# Substitutions in a nanobody against a bacterial HIT protein

The target is a histidine triad (HIT) protein from the bacterial candidate phyla, possibly one domain of a longer chain. The site is made mostly of loops, mixing hydrophobic side chains with charged groups and accessible backbone. The binder is a 118-residue nanobody.

Target sequence: MAKYEPTTKDNKCVFCEIVKGNIPAPIFWESDTHMCFLAIDPNTEGFSVVISKEHFDSDPLSLPDEDLGKLIIASKKAAKVLENYFKDVGRVGFIIEGMGINHIHTKLFPMHGTGHLKGGKWEQLLFSHKEDIWIEKYDGYIISAGSKMADLEKLKDLALKLKNSQK

Starting nanobody: QVQLQESGGGLVQAGGSLRLSCAASGTISSIYMMGWYRQAPGKEREFVATIVNGSFTNYADSVKGRFTISRDNAKNTVYLQMNSLKPEDTAVYYCAVVLKGDRGRFYWGQGTQVTVSS

A model of the two together, with the target as the first chain:
């Protein structure tokens, strides 16, 4: 019976195996320190992952500042390839959440239908078919769409608590 | 939960052939990758061959041209045809599976011994 052993010396990181060339991936951008490949389960055409070639854990808040900066710059370079190739893409979304594979990565989302933004036109409206959704506890994907307006006094109270929680 | 059962190992003389099988069962959503790794005594587990769903294959340099990986999608079974075996191929061979959406976790079988005598 198969056993899951995700963090021992005998286990492998899927992204490290891709960097070594042991697992093939559809790589379209690469530098000395990073690579970008198309995801095999995309939610939009061109959905991609930028990874460091060196293994760092996936939590961006634990990544040294310099390495986080390098990841963001690599992500920008790879995203420009997507933006230049897809004429209907004027924005590429970046998400770094670290909930999947334990190897630092940026998810790139070419936002099809936004090509007008390259021409300076801002009149096209983008709509969600779903009602605004409040996330009480995350069990999955980040949703960036807003929800109902909050009570401003509660926001002021929370902001004060957050300020006071800092030294 | 994924169960992996390897079979087909054994003792063979150098120059001979063996075919390994690994059947995946249990709660199987979408399989991203099936593959083979091996571990000789005192060494780290090393890559042998992979097949990524969609028929992309890759091989370690040491086995290229001698080993062939294939997959029966209907049975969720991966095979490793090993030809022209050499004593340095002696190892425990482990089946590996990675599922889509399961955080890139590797699932391993219990291993099957391959011994190549000179």
């Amino acid at each position: 019976m198969a056993k899951y052993e995700p963090t021992t010396k005998d286990n492998k990181c899927v992204f490290c195996e891709i960097v070594k060339g042991n697992i093939p991936a559809p790589i379209f951008w690469e530098s000395d320190t990073h690579m970008c490949f198309l995801a095999i389960d995309p939610n939009t055409e061109g959905f991609s992952v930028v990874i460091s070639k060196e293994h760092f854990d996936s939590d961006p808040l634990s990544l040294p500042d310099e390495d986080l900066g390098k990841l963001i710059i690599a992500s920008k370079k790879a995203a420009k390839v997507l933006e230049n190739y897809f004429k209907d893409v004027g924005r590429v979304g970046f998400i770094i959440e670290g909930m999947g594979i334990n190897h630092i990565h940026t998810k790139l989302f070419p936002m099809h239908g936004t090509g007008h933004l390259k021409g300076g036109k801002w009149e096209q409206l983008l709509f969600s078919h779903k009602e605004d959704i409040w996330i009480e506890k995350y069990d999955g994907y980040i949703i960036s769409a807003g929800s109902k307006m909050a009570d401003l006094e509660k926001l002021k109270d929370l902001a004060l608590k957050l300020k006071n929680s800092q030294k | 939960q994924v169960q992996l059962q390897e079979s087909g190992g054994g003792l063979v003389q150098a120059g001979g052939s063996l075919r390994l099988s690994c059947a995946a069962s249990g709660t199987i959503s979408s399989i991203y990758m099936m593959g083979w790794y091996r571990q000789a005594p005192g060494k780290e587990r090393e890559f042998v061959a992979t097949i990524v769903n969609g028929s992309f294959t890759n091989y370690a340099d040491s086995v290229k041209g001698r080993f062939t990986i294939s997959r029966d999608n209907a049975k969720n079974t991966v095979y490793l045809q090993m030809n022209s075996l050499k004593p340095e191929d002696t190892a425990v061979y482990y089946c590996a599976v990675v599922l889509k959406g399961d955080r890139g976790r590797f699932y391993w079988g219990q291993g099957t011994q391959v011994t190549v005598s000179s």

All structures and binding changes here come from computation, with nothing measured in the lab. Numbering is sequential along each chain, not by an antibody scheme.

In the starting model, the nanobody's CDR1 rests on target Ile23 and Ile40, and CDR2 follows target Gly21 to Pro24. CDR3 reaches target Tyr4, Lys12, Val14, Asp41 and Gly100, while framework residues meet target Lys12, Glu17 and Asn22. Each variant alters the running best, initially the starting nanobody, and is compared with it.

## Thr50Arg

Arginine in place of Thr50 in CDR2 brings a large predicted loss. Threonine hydrogen-bonds to the backbone of target Asn22, and a long, charged side chain probably fits that close approach poorly. The variant has no reliable pose and is dropped.

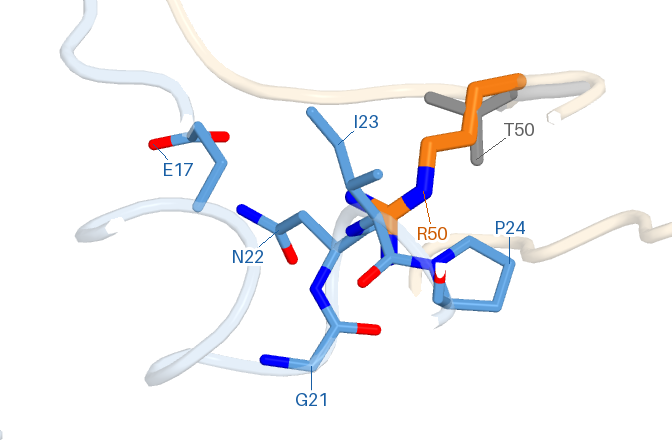
Arginine at 50, overlaid on the earlier pose near target Asn22 and Ile23, with the old side chain gray, the new one orange and target residues blue. Here and below, any dashes link polar atoms that lie close in one sampled model; the text follows the consensus of the predictions, so the two can differ.

## Thr50Tyr and Val52Leu

With tyrosine in place of Thr50 and leucine in place of Val52, computed binding goes down sharply. The original CDR2 residues bond to target Asn22 and lie against target Pro24, respectively. No dependable pose emerges; crowding at 50 is plausible, but the substitutions cannot be separated. Neither is kept.

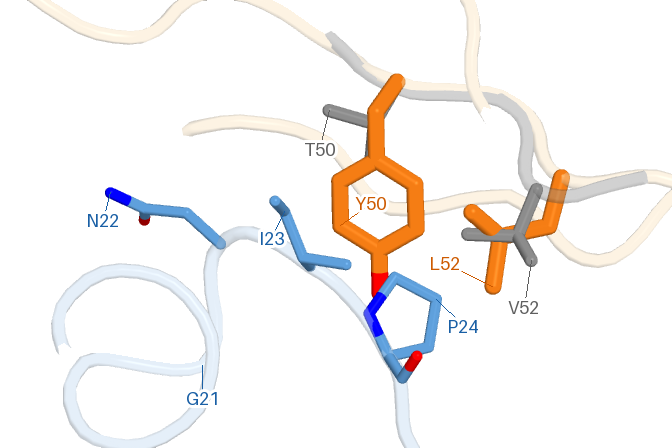
Tyrosine at 50 and leucine at 52, overlaid on the earlier pose near target Gly21 to Pro24.

## Phe106Asn

Asparagine in place of Phe106 in CDR3 is predicted to be very damaging. The ring covers target Lys12 and Val14, a nonpolar contact that a small amide is unlikely to replace. The variant cannot be placed with confidence, and phenylalanine stays.

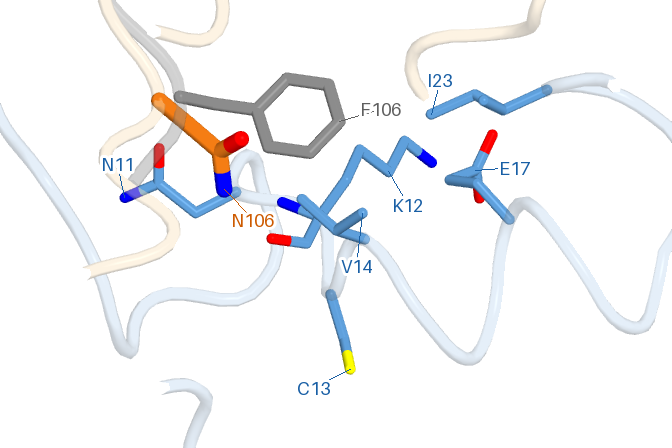
Asparagine at 106, overlaid on the earlier pose near target Lys12 and Val14.

## Phe56Gln and Phe106Lys

Glutamine in place of Phe56 and lysine in place of Phe106 give a large predicted loss and an uncertain pose. Phe56 in CDR2 only grazes target Pro24, so suspicion falls on 106, where a positive charge would replace the ring beside target Lys12. Both are discarded.

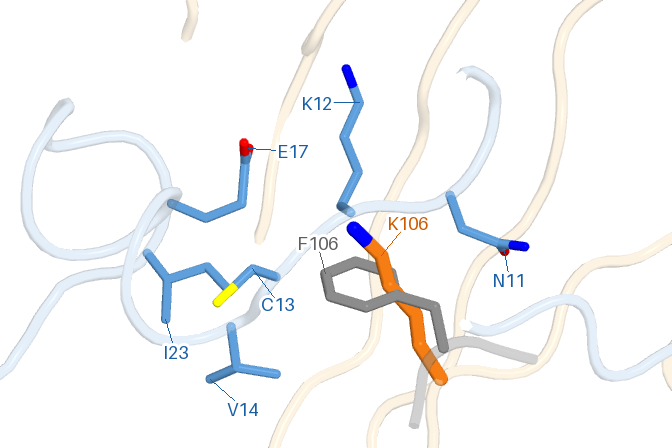
Lysine at 106, overlaid on the earlier pose near target Lys12, Val14 and Glu17.

## Tyr32His and Asn58Ser

Histidine in place of Tyr32 and serine in place of Asn58 yield a predicted gain. The smaller CDR1 ring keeps target Ile40 but leaves Ile23. Serine in CDR2 preserves asparagine's hydrogen bond to the target Gly21 backbone and its contact with Pro24.

Elsewhere, nanobody Lys100 forms a salt bridge with target Asp41, while nanobody Arg45 loses a backbone hydrogen bond to target Lys12. The bridge may help, but neither substitution can be credited alone. This variant becomes the running best.

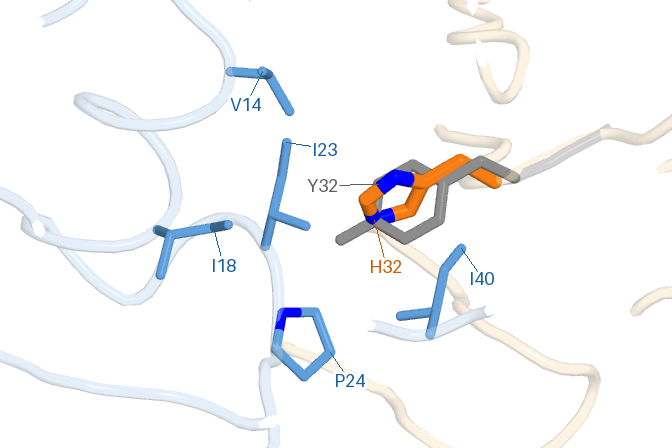
Histidine at 32 with target Ile23 and Ile40.

## Val52Tyr, Arg103Asn, Phe106Gln and Tyr107Met

This variant has tyrosine in place of Val52, asparagine in place of Arg103, glutamine in place of Phe106 and methionine in place of Tyr107. Computed binding falls steeply. The old residues contact target Pro24, Gly100, Lys12 with Val14, and Tyr4, respectively, and no trustworthy pose replaces that arrangement. Losing Phe106 could be enough to explain it. None is retained.

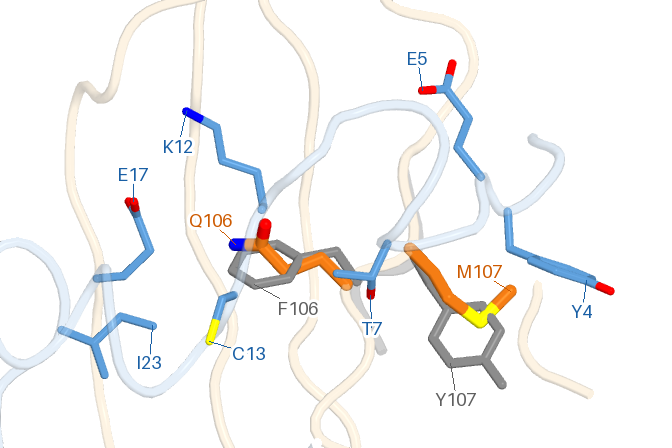
Glutamine at 106 and methionine at 107, overlaid on the earlier pose near target Tyr4 and Lys12.

## Phe56Trp

Tryptophan in place of Phe56 is predicted to be advantageous. Phenylalanine rests on target Pro24 alone, whereas the broader indole also covers Ala25, Pro26 and Lys156. Proline rings and lysine's hydrocarbon stem suit an aromatic face, which probably explains the gain.

Nanobody Arg103 and Trp108 also gain hydrogen bonds, to the target Glu5 backbone and Asn11 respectively, although the Lys100 salt bridge disappears. Trp56 joins the running best.

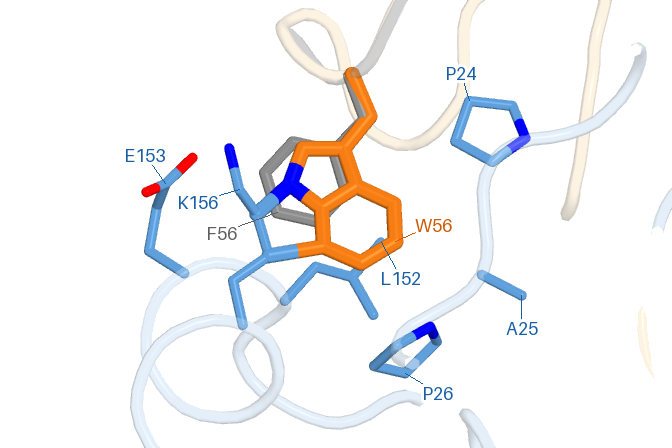
Tryptophan at 56 with target Pro24, Pro26 and Lys156, the old binder overlaid on the new pose.

## Val98Ile

Isoleucine in place of Val98 in CDR3 is predicted to be tolerated, with essentially no change. Its extra carbon firms up a faint contact with target Val14, but nanobody Met33 leaves target Ile23, perhaps offsetting that. Valine remains.

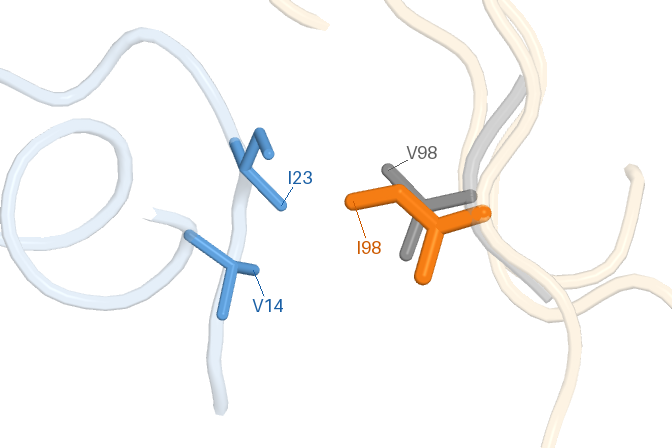
Isoleucine at 98 with target Val14 and Ile23.

## Thr50Ala

Computed binding goes down with alanine in place of Thr50. Lacking a hydroxyl, alanine loses the bond to the target Asn22 backbone and only brushes that residue. Nanobody Ser58 bonds there instead, but contacts with target Lys148, Leu152 and Glu153 vanish. Threonine stays, apparently offering more than small size.

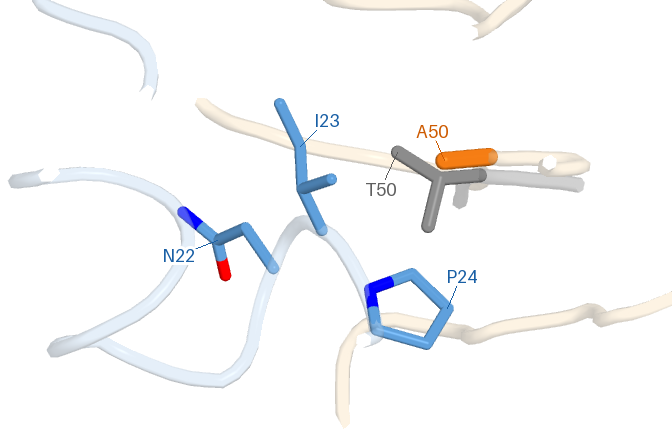
Alanine at 50 with target Asn22 to Pro24.

## Lys100Arg and Gly104Asn

Arginine in place of Lys100 and asparagine in place of Gly104, both in CDR3, are together predicted to be harmless but no help. Arginine keeps the bond to the target Ser147 backbone and adds a salt bridge with Asp41. Asparagine, unlike glycine, bonds to the backbone of target Glu5 and Asn102.

Meanwhile, nanobody Arg103 and Ser55 lose their bonds to target Glu5 and Glu153, so the variant may mostly exchange polar contacts. The running best stands.

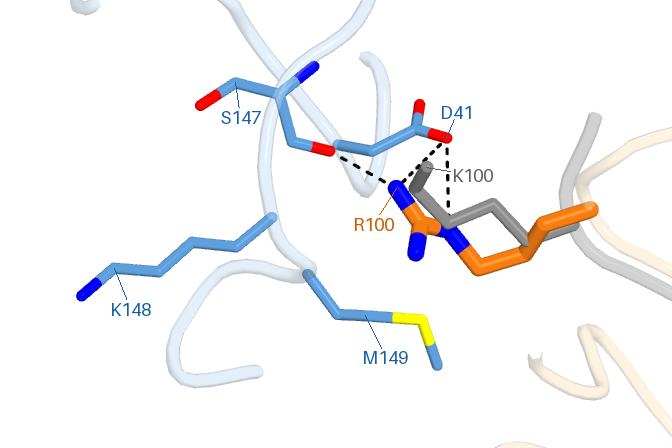
Arginine at 100 with target Asp41, Ser147 and Met149.

## Ser55Thr, Trp56Phe, Arg103Lys and Phe106Arg

Threonine in place of Ser55, phenylalanine in place of Trp56, lysine in place of Arg103 and arginine in place of Phe106 are predicted to be severely harmful. Ser55 bonds to target Glu153, and Arg103 to Glu5 and Thr7. With no credible new pose, their fate is unknown, but giving up Trp56 and Phe106 is the likelier cause, since each matters when tested alone. The set is dropped.

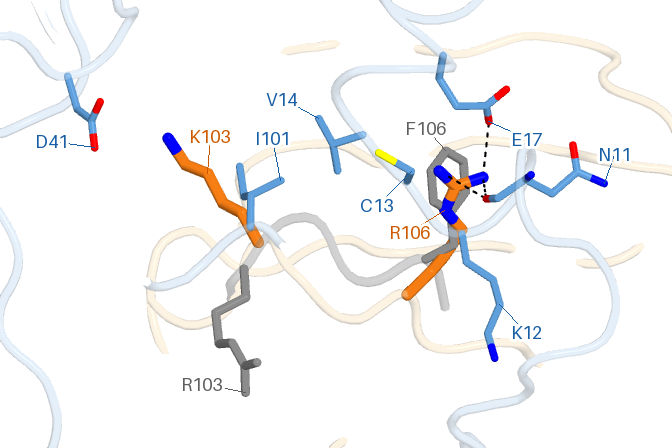
Lysine at 103 and arginine at 106 with target Lys12, Val14 and Asp41.

## Val52Leu, Asn53Trp, Val98Ile and Tyr107Asn

Computed binding goes up with leucine in place of Val52, tryptophan in place of Asn53, isoleucine in place of Val98 and asparagine in place of Tyr107. Leucine extends from target Pro24 to Leu152. Where Asn53 meets only target Leu152, tryptophan also covers Ile40 and Met149 and hydrogen-bonds to the Ala150 backbone. Ile98 sits against target Val14, and neither residue at 107 makes a lasting contact.

Nanobody His32 and Lys100 now both bond to target Asp41, though contacts with target Ile23 and Glu153 are lost. Wider hydrophobic coverage by CDR2 is a plausible explanation, especially as Ile98 alone is neutral. All four enter the running best.

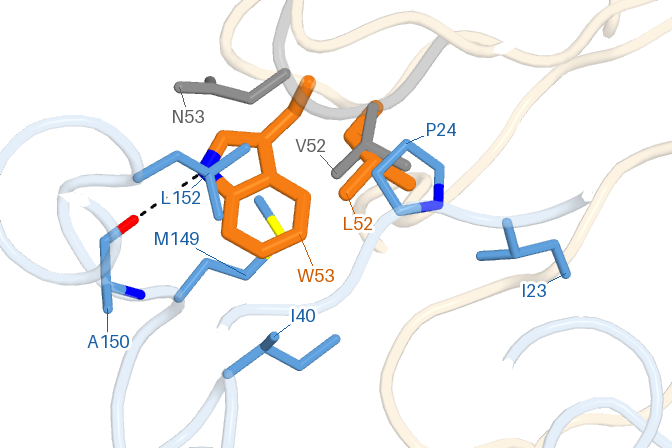
Leucine at 52 and tryptophan at 53 with target Pro24, Ile40, Met149 and Leu152.

## Ser58Gln

Glutamine in place of Ser58 produces a predicted loss. It lies against target Asn22 and Pro24 but misses the Gly21 backbone bond that the shorter serine and asparagine both make, suggesting that it overreaches. The Lys100 salt bridge also goes. Serine is kept.

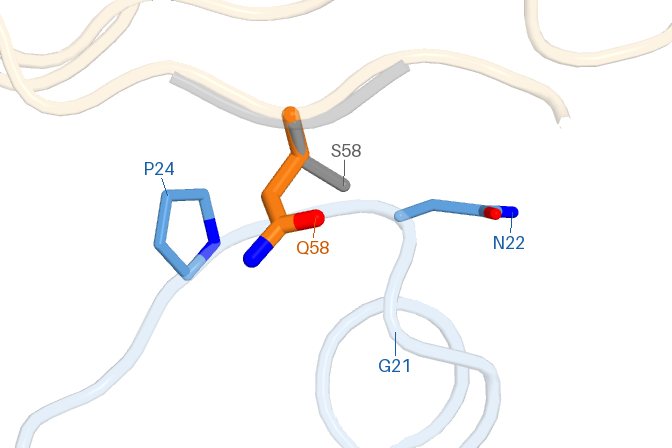
Glutamine at 58 with target Gly21, Asn22 and Pro24.

## Ser30Arg, Leu52Glu, Lys100Arg and Gly104Ala

Arginine in place of Ser30, glutamate in place of Leu52, arginine in place of Lys100 and alanine in place of Gly104 cause a large predicted loss. Position 30 in CDR1 leaves target Met149, and glutamate keeps target Pro24 but loses Leu152. Alanine settles against target Ile101, while neither Arg100 nor nanobody His32 bonds to target Asp41. A charge on the hydrophobic patch at 52 is one likely cost among several. None carries forward.

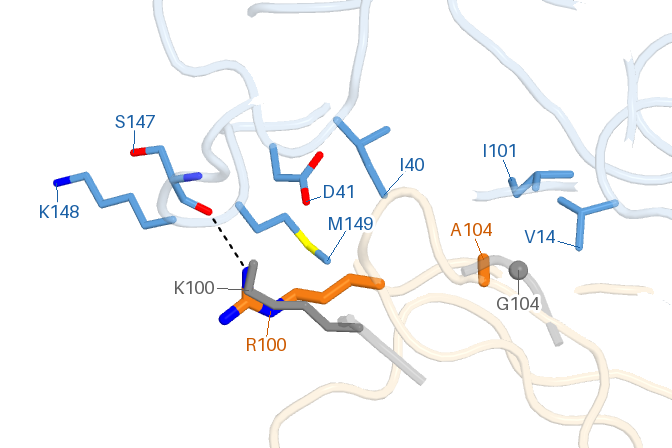
Arginine at 100 and alanine at 104 with target Asp41, Ile101 and Met149.

## Gly54Ile

Isoleucine in place of Gly54 in CDR2 is predicted to be harmful. Glycine just skims target Leu152, and isoleucine finds no stable partner. The Lys100 salt bridge is lost, while nanobody Arg103 gains a bond to the target Met99 backbone. These contacts explain little; the loop may need glycine's flexibility. Glycine stays.

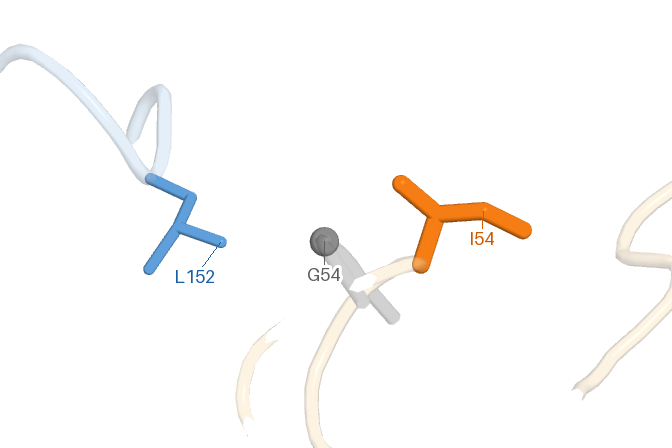
Isoleucine at 54 with target Leu152.

## Thr50Leu, Thr57Ser, Ser58Gly and Arg103Ser

With leucine in place of Thr50, serine in place of Thr57, glycine in place of Ser58 and serine in place of Arg103, computed binding declines. Positions 50, 58 and 103 lose their bonds to the backbone of target Asn22, Gly21 and Lys3, respectively, and the Lys100 salt bridge breaks. Position 57 stays marginal. Leucine's new contact with target Ile23 apparently cannot compensate, and the variant is set aside.

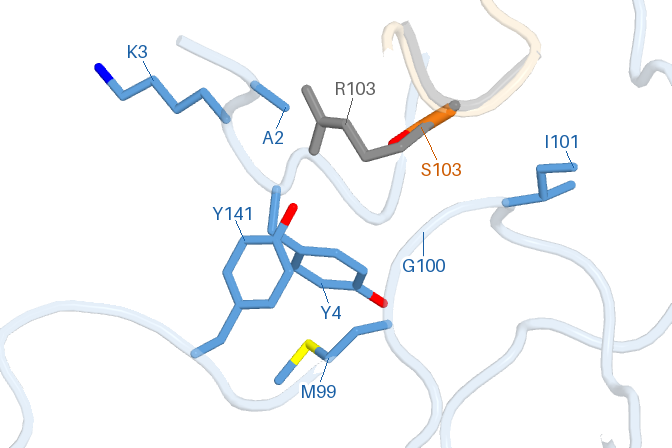
Serine at 103 with target Lys3, Tyr4 and Gly100.

## Leu52Ile, Trp56Phe, Ser58Gly and Gly104Leu

Isoleucine in place of Leu52, phenylalanine in place of Trp56, glycine in place of Ser58 and leucine in place of Gly104 are predicted to be highly damaging. Isoleucine preserves leucine's contacts, and Leu104 gains target Ile101. However, Phe56 retains only target Lys156, and Gly58 loses hold of the target. Nanobody Thr50 loses its Asn22 bond and Trp53 leaves target Ile40, suggesting that CDR2 loosens broadly. The running best is unchanged.

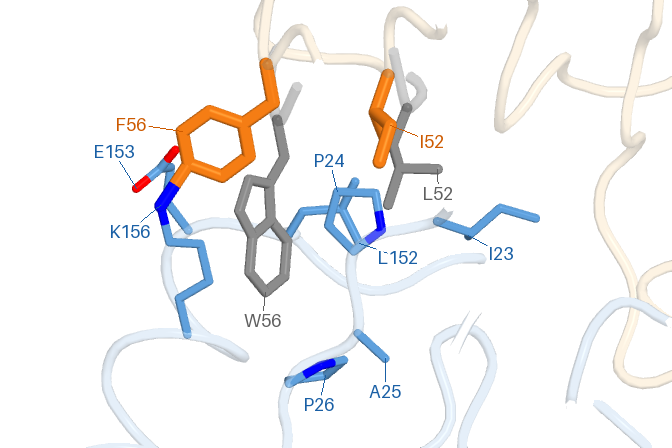
Phenylalanine at 56 and isoleucine at 52 with target Pro24, Leu152 and Lys156.

## The resulting nanobody

The best design overall carries His32, Leu52, Trp53, Trp56, Ser58, Ile98 and Asn107. It shows a large predicted gain over the start, with a confidently modelled interface.

Final nanobody: QVQLQESGGGLVQAGGSLRLSCAASGTISSIHMMGWYRQAPGKEREFVATILWGSWTSYADSVKGRFTISRDNAKNTVYLQMNSLKPEDTAVYYCAVILKGDRGRFNWGQGTQVTVSS

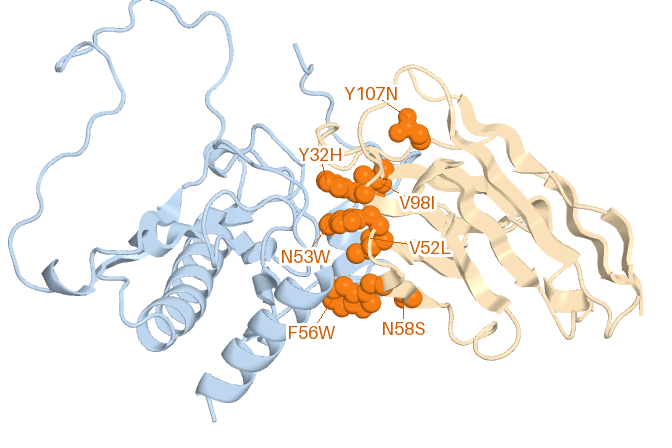
The final complex, with the target pale blue, the nanobody pale orange and side chains that differ from the start as orange spheres.

## What the target wants from a binder

The predictions favor broad hydrophobic coverage from CDR2: Trp56 across target Pro24 to Pro26 and Lys156, with Leu52 and Trp53 together covering target Pro24, Ile40, Met149 and Leu152. Only Trp56 has its gain shown in isolation. Beside these, they favor short polar side chains, Thr50 and Ser58, that bond to the backbone of target Asn22 and Gly21.

In CDR3, the models favor Phe106 over target Lys12 and Val14, while valine or isoleucine serves at 98. Nanobody His32 and Lys100 suit target Asp41, although extra salt bridges do not guarantee a predicted gain. The unaltered framework contributes too, with Tyr37 bonding to target Glu17 and Arg45 and Trp108 meeting target Lys12.

The predictions argue against polar or charged residues at 106, replacing Thr50, lengthening 58 to glutamine, shrinking Trp56 and putting isoleucine at 54. Less certainly, they also disfavor a charge at 52.